# Side-chain swaps in a nanobody modelled against ribonuclease VapC

The target was ribonuclease VapC from Microbacteriaceae: MIIVDTNVWSESLRPQPDQAVLAWLREQHREAHLAVTTVHELQFGVLNMPEGARKESLERAVSRMLVQLAPRVISYDYAAAIAHAELRHHARETGRAISSEDGQILAIAALNGASIATRNVRDFDGFGVPIVNPWEAS

The starting nanobody, numbered sequentially along its chain, was: QVQLQESGGGLVQPGGSLRLSCIASGRLSSDAAIGWFRQVPGKERTFVSGINLGTDFIYYVNSVKGRFTISRDRAKNTVYLQMNSLKPEDTAVYYCAALEGYLEPDYWGQGTQVTVSS

Modelled complex:
């Protein structure tokens, strides 16, 4: 199981996406999952766009993606909240900053024995979860 | 091999209703999605609405939300698109598609014409 971060999914939505990232997503299609946090970030990102054709196009693409990926969305539940609090406390004790969104993704990944795919390796590194960068994967 | 067959298109006045059907034959994965797309001549097919067959999760693009409704009949392997309050802007060829892969639809129906004019 691989929890794929928002920036990886967003790459697939760009007008000219990085082909290595797309190939990586195709190769990992059975293992690729997303935290419910990513659903929130994708939807909010569309809503924040200026009105126009670009927003409408992205809304269609995100809507299609969320229908396709619905079985692969992992909720932030009771156990995830407890694990997240522990991760957040650990980050604080080690002088490390972690956003609420990244902490949710980390907690979900940790509870599911998953790795994380992201461009921002440094944001997740050091919390005991395996990290892969699709832009640099072979 | 999966085959998809649309039906139910036609000519209707503004404010009218149509119900499209998409009958699937063959074997789809248990978590596949069925999407409705539409195409105006000279433009690419655009997503309208879809349902995930594994979760029954449904999504509508904003331009049809509140006017279009997806439902399914599991026994008939059929997905329906109820289109109410139709507008001239809804005029297009409507396709259903099977979404088993991640990035692109795997299978397409032949399309059914919907025309909304006074």
């Amino acid at each position: 199981m691989i929890i794929v971060d928002t920036n990886v999914w967003s790459e697939s939505l760009r007008p000219q996406p990085d082909q290595a990232v797309l190939a990586w997503l195709r190769e990992q299609h059975r293992e690729a999952h997303l935290a419910v946090t990513t659903v929130h970030e994708l939807q909010f990102g569309v809503l924040n766009m200026p009105e126009g054709a670009r927003k409408e196009s992205l809304e269609r693409a995100v809507s299609r993606m969320l229908v396709q990926l619905a079985p692969r969305v992992i909720s932030y539940d009771y156990a995830a909240a407890i694990a997240h609090a522990e991760l957040r406390h650990h980050a604080r004790e080690t002088g490390r900053a972690i956003s609420s969104e990244d902490g949710q993704i980390l907690a979900i990944a940790a509870l599911n024995g998953a790795s994380i795919a992201t461009r921002n390796v440094r944001d997740f590194d050091g919390f005991g979860v395996p990290i892969v960068n699709p832009w640099e994967a072979s | 091999q999966v085959q998809l067959q649309e039906s139910g298109g036609g000519l209707v006045q503004p404010g009218g209703s149509l119900r499209l059907s998409c009958i699937a034959s063959g074997r789809l994965s248990s978590d596949a999605a069925i999407g409705w797309f539409r195409q105006v001549p000279g433009k690419e097919r655009t997503f309208v609405s879809g349902i995930n067959l594994g979760t029954d999760f449904i999504y509508y693009v904003n331009s049809v939300k509140g006017r279009f409704t997806i439902s399914r009949d599991r026994a008939k392997n059929t997905v329906y698109l109820q289109m109410n309050s139709l507008k001239p802007e809804d005029t297009a060829v409507y396709y259903c598609a099977a979404l088993e892969g991640y990035l692109e639809p795997d299978y397409w129906g032949q399309g059914t014409q919907v025309t909304v004019s006074s």

All structures and binding outcomes described here were predicted by computation rather than measured.

## CDR2, CDR3 and the target surface around V67

The G50M swap was predicted to hurt binding severely. Binder G50, in CDR2, had only grazed target V67, and with methionine no reliable complex could be modelled. Glycine has no side chain, so its slight contact may have marked a tight space rather than a cavity to fill.

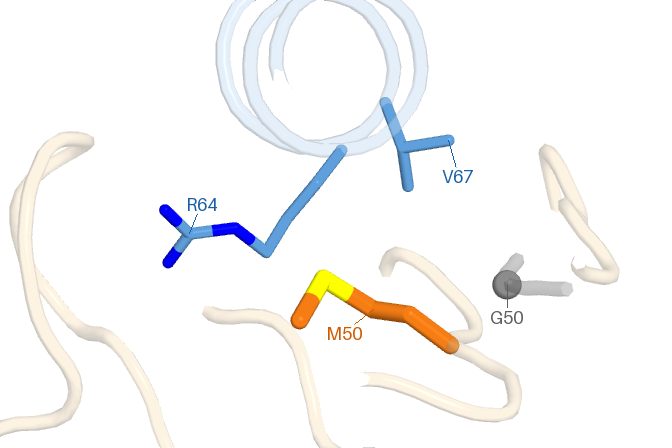
G50M beside target R64 and V67, with the old side chain in gray, the new one in orange and target residues in blue. Each close-up shows one of several predicted models, with close polar atoms joined by dashes; the text follows the consensus of the predictions, so the two can differ.

The N52F swap seemed, in the prediction, to do great harm. In the baseline, N52 of CDR2 hydrogen-bonded to the backbone of target V67 and lay against A70 and P71. Phenylalanine is bulkier and cannot donate that bond, which may explain why the mutant found no dependable pose.

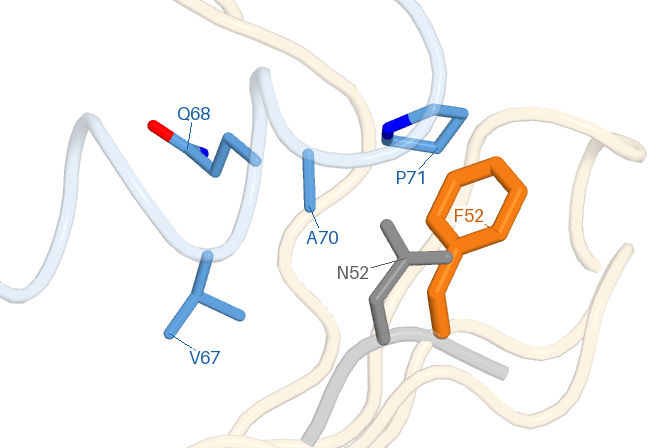
N52F with target V67, Q68, A70 and P71.

Given L99Y and Y102A together, the binder was expected to bind far worse. In CDR3, L99 had rested on target Q68, while Y102 had touched target W9, S12, L25, M65 and L69, hydrogen-bonding to S12 and, through its backbone, to Q68. No convincing pose remained. Removing so well-connected a ring was a plausible cause, although the added bulk at position 99 could also have contributed.

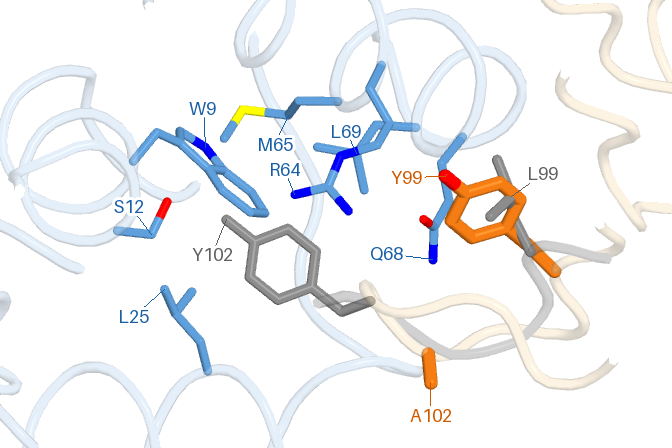
L99Y and Y102A with target W9, S12, R64, M65, Q68 and L69.

For the mutant combining G50W, L99A, G101A and L103Y, the computed verdict was strongly detrimental. Binder G101 and L103 had made backbone hydrogen bonds to target Q68 and R64, respectively, and L103 had also contacted target R26. The swaps reshaped this part of CDR3 while putting a large ring at position 50. The complex could not be placed with confidence, and no single swap could be blamed.

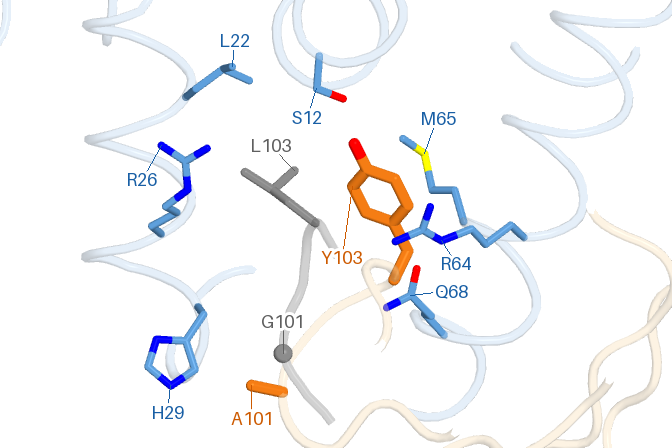
L103Y and G101A, laid onto the baseline pose, near target R26, R64 and Q68.

With G50V and N52W, the binder was predicted to bind much more loosely and had no settled pose. Both swaps added bulk near target V67, and tryptophan replaced the amide that had bonded to its backbone. Crowding was a reasonable inference, though the two effects were not separated.

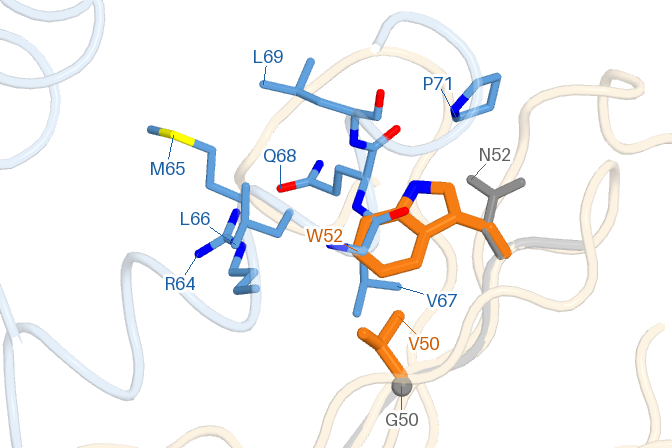
N52W and G50V, laid onto the baseline pose, around target V67, Q68 and P71.

## CDR2 against target V67, A70 and P71

As a result of N52H, predicted affinity decreased. Histidine kept the contacts with target A70 and P71 but lost the hydrogen bond to the V67 backbone, and binder D31 no longer met target P71. Polarity alone was apparently insufficient, perhaps because the ring held its donor in the wrong place.

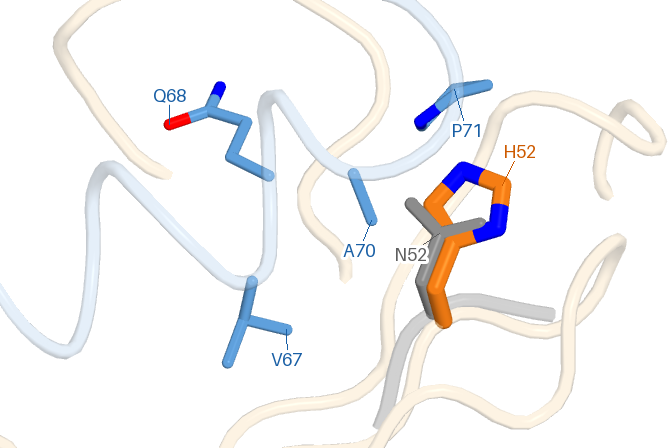
N52H with target V67, A70 and P71.

The T55L swap hurt modelled binding. Leucine lay against target A70 and P71 just as threonine had in this CDR2 position, and framework F47 of the binder even gained a contact with target V67. The contacts did not explain the decline.

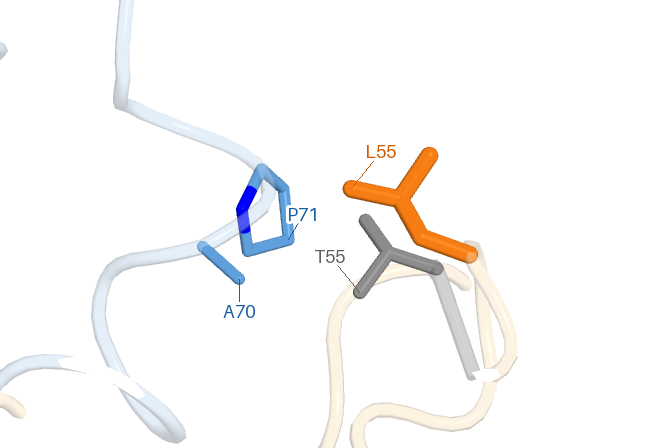
T55L beside target A70 and P71.

The N52Q swap also seemed harmful in the prediction. Glutamine touched target V67 and P71 but gave up both the A70 contact and the backbone hydrogen bond. Since it carries the same amide one carbon farther out, the site probably depended on the exact reach of asparagine.

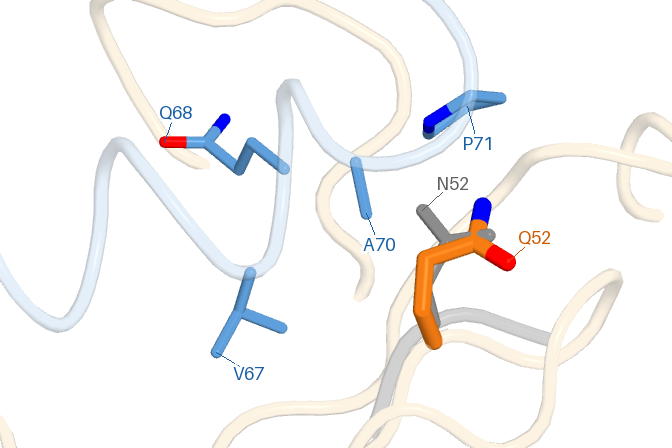
N52Q with target V67, A70 and P71.

If given G50D, the binder was expected to bind far worse, and no trustworthy pose emerged. Aspartate would put a charge beside nonpolar target V67, but uncharged methionine had also fared badly. Lack of room was the simpler explanation for both.

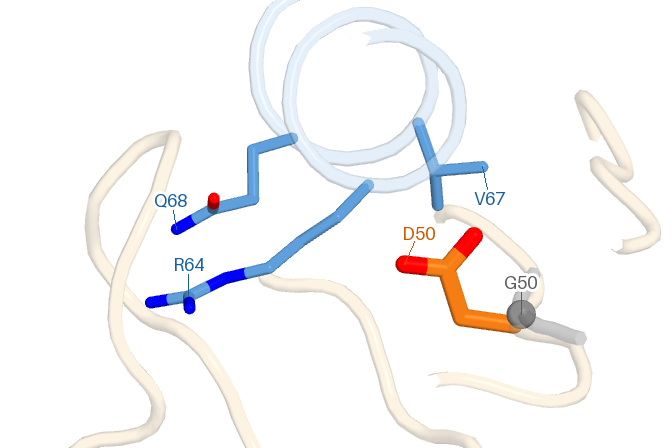
G50D, laid onto the baseline pose, near target R64, V67 and Q68.

## The loops and framework around target R60, R64 and Q68

The computed verdict on L28I with P105E was beneficial, and this mutant became the baseline. Position 28, in CDR1, had no lasting target contact with either residue, while the CDR3 swap removed the contact of P105 with target R64. Elsewhere, binder F37, F47 and the backbone of R45 engaged target R60 in place of T46, and binder D31 lost its contact with target P71 and its salt bridge to R72. The binder may have settled slightly differently, but neither swap could be credited alone.

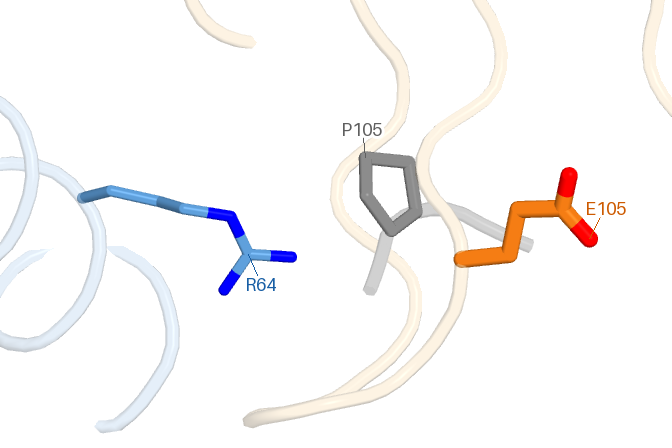
P105E beside target R64.

Once F57Y and Y102L were introduced, the binder was predicted to bind much more loosely. Tyrosine at position 57 preserved the contacts with target V67 and A70. Leucine at 102 kept target W9 and M65 but lost S12, L69 and both hydrogen bonds, and binder N52 lost a bond it had made in this baseline to the target Q68 backbone. The losses pointed to position 102, where leucine lacks the reach and hydroxyl of tyrosine, although that swap was not isolated.

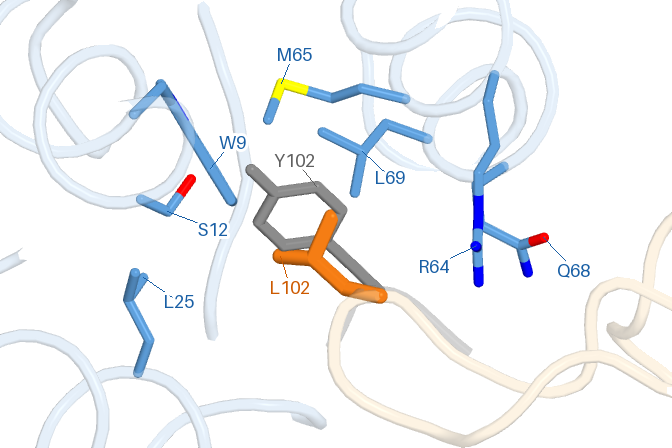
Y102L with target W9, S12, M65, Q68 and L69.

As a result of A33H and Y59H, predicted affinity fell sharply, leaving no credible pose. A33, in CDR1, had fitted against target V67 and Q68, while Y59, in CDR2, had contacted target S63 and hydrogen-bonded to Q43. Either crowding at position 33 or loss of the tyrosine bond could have been responsible.

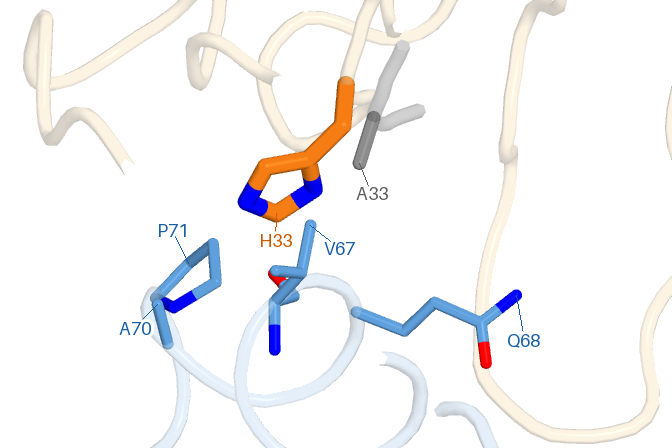
A33H with target V67, Q68, A70 and P71.

The L99Q swap was predicted to hurt binding. Leucine had pressed against target R64 and Q68, whereas glutamine only brushed them. Binder L103 also lost contact with target L22 and L25, though binder N52 gained one with V67. Arginine and glutamine have nonpolar stems, which probably suited leucine better than a polar amide.

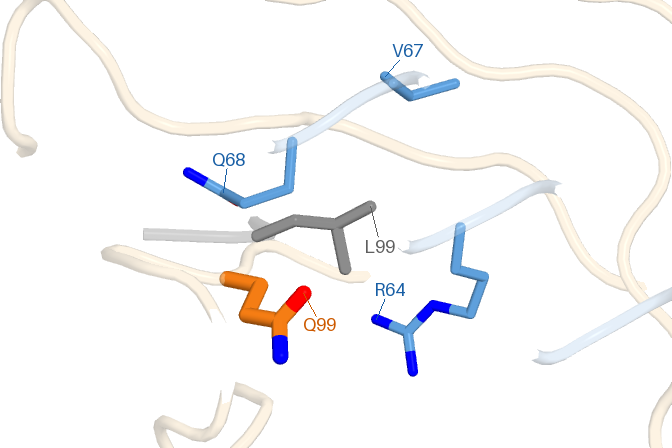
L99Q with target R64, V67 and Q68.

The G50Y and D106T swaps together seemed highly damaging, with no reliable pose predicted. The first put a ring in the apparently cramped space by target V67, and the second removed the CDR3 charge that had formed a salt bridge with target R64. Because other swaps at position 50 had been as damaging alone, the value of that bridge remained uncertain.

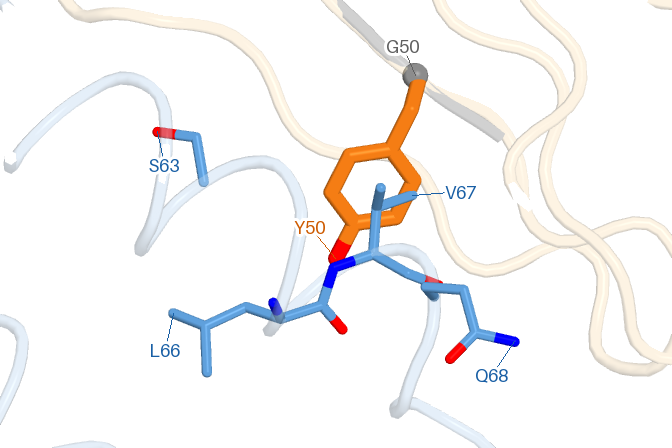
G50Y, laid onto the baseline pose, near target S63, L66, V67 and Q68.

## CDR1 at the rim

Given S29K, the binder was expected to bind about the same. Neither serine nor lysine held a steady contact with the target, so the new charge presumably faced solvent. The swap was not kept.

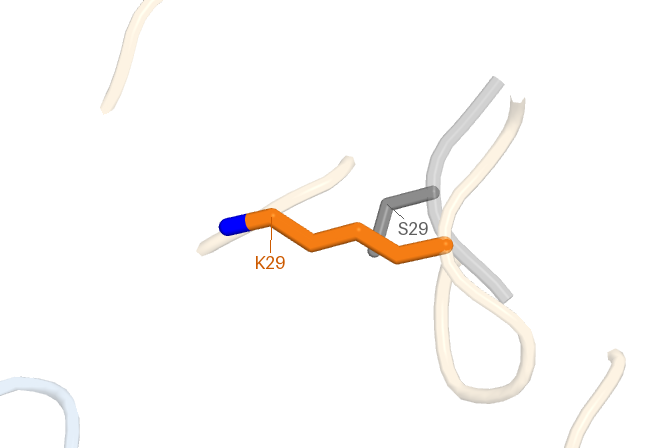
S29K, with no target residue close enough to be drawn.

For D31N, the computed verdict was inconsequential, and the baseline stood. Aspartate and asparagine both merely skimmed target Q68. The earlier salt bridge to target R72 was already absent from this baseline, which may be why removing the charge mattered so little.

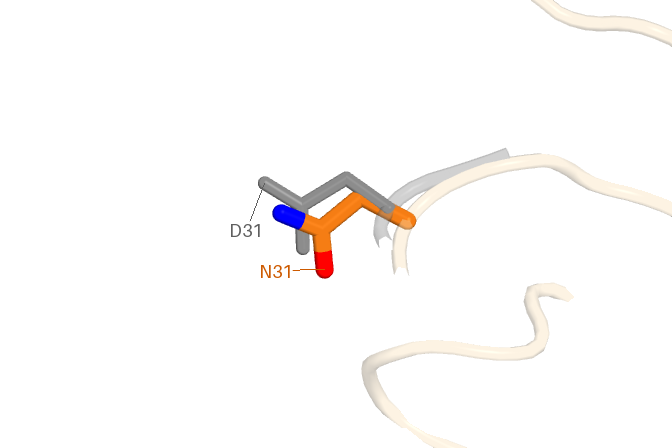
D31N, with no target residue near enough to be shown.

## CDR3 near target H29 and CDR2 near target L66

With E104Q, the binder was predicted to bind more tightly, and the swap was carried forward. Glutamate had scarcely reached target R64, whereas glutamine settled against target H29. Binder D31 regained target P71 and the R72 salt bridge, and binder T46 again contacted target R60 in place of F37, R45 and F47. A neutral amide may have been easier to accommodate than a charge with no firm partner.

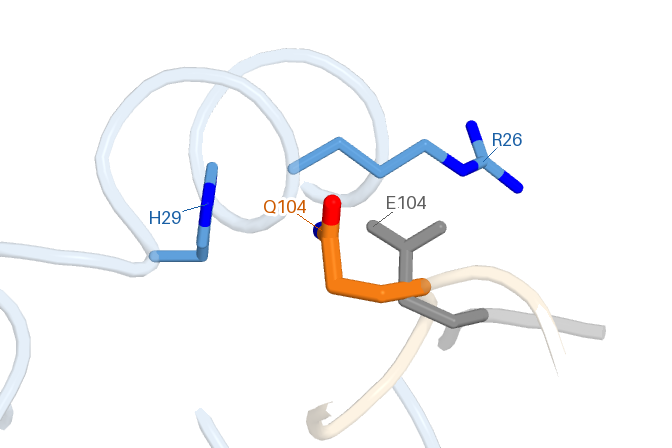
E104Q with target R26 and H29.

As a result of G54K, D56G, F57I and Y59H, all in CDR2, predicted affinity increased, and the mutant became the baseline. K54 reached target P71, which glycine had not, while position 56 stayed clear of the target. I57 kept target A70 but lost V67. H59 gave up target Q43 and its hydrogen bond, retained S63 and V67, and gained L66. The improvement could not be assigned to one swap, but the tolerance of H59 here suggested that A33H had caused the earlier loss of the pose.

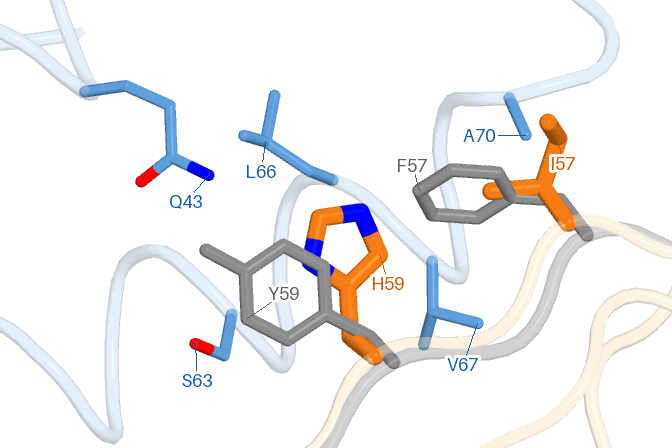
Y59H and F57I with target Q43, S63, L66, V67 and A70.

## What the target wants from a binder

The best design carried L28I, G54K, D56G, F57I, Y59H, E104Q and P105E. It had a confidently modelled interface and was predicted to bind far better than the start.

Its sequence was: QVQLQESGGGLVQPGGSLRLSCIASGRISSDAAIGWFRQVPGKERTFVSGINLKTGIIHYVNSVKGRFTISRDRAKNTVYLQMNSLKPEDTAVYYCAALEGYLQEDYWGQGTQVTVSS

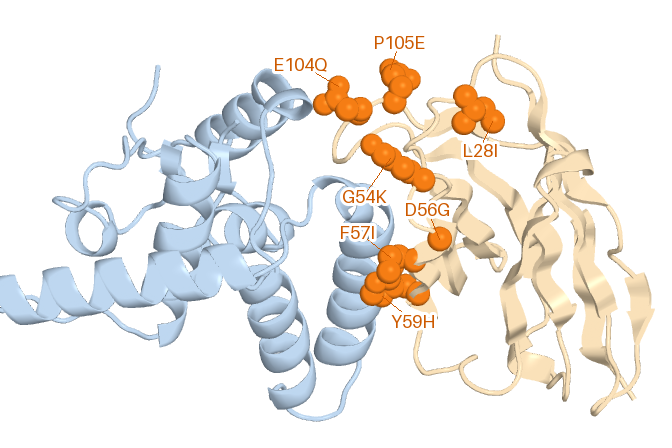
The final complex, with the target in pale blue, the binder in pale orange and side chains that differ from the start as orange spheres.

The predictions favored a close fit along the helical target surface from E59 to P71. Around target V67, they called for glycine at binder position 50, probably a small residue at 33, and asparagine at 52 to bond with the target backbone. Threonine was preferred to leucine at 55, while K54, I57 and H59 were favored as part of a group. Binder framework residues F37, T46, F47, V61 and N62 covered target E59, R60, S63 and R64, but were never varied.

In CDR3, the predictions favored nonpolar leucine at 99, against target R64 and Q68, and neutral glutamine at 104, which in the final model met target H29 and bonded to the R26 backbone. Tyrosine appeared best at 102, with its ring among target W9, M65 and L69 and a hydrogen bond to S12. Binder G101, L103 and the D106 salt bridge to target R64 were retained, though never tested singly.

Binder positions 29 and 31 tolerated the swaps tried, without benefit. The changes to avoid, on these predictions, were adding a side chain at 50, enlarging 52, replacing leucine with a polar residue at 99 and, less certainly, adding bulk at 33 or removing the tyrosine at 102.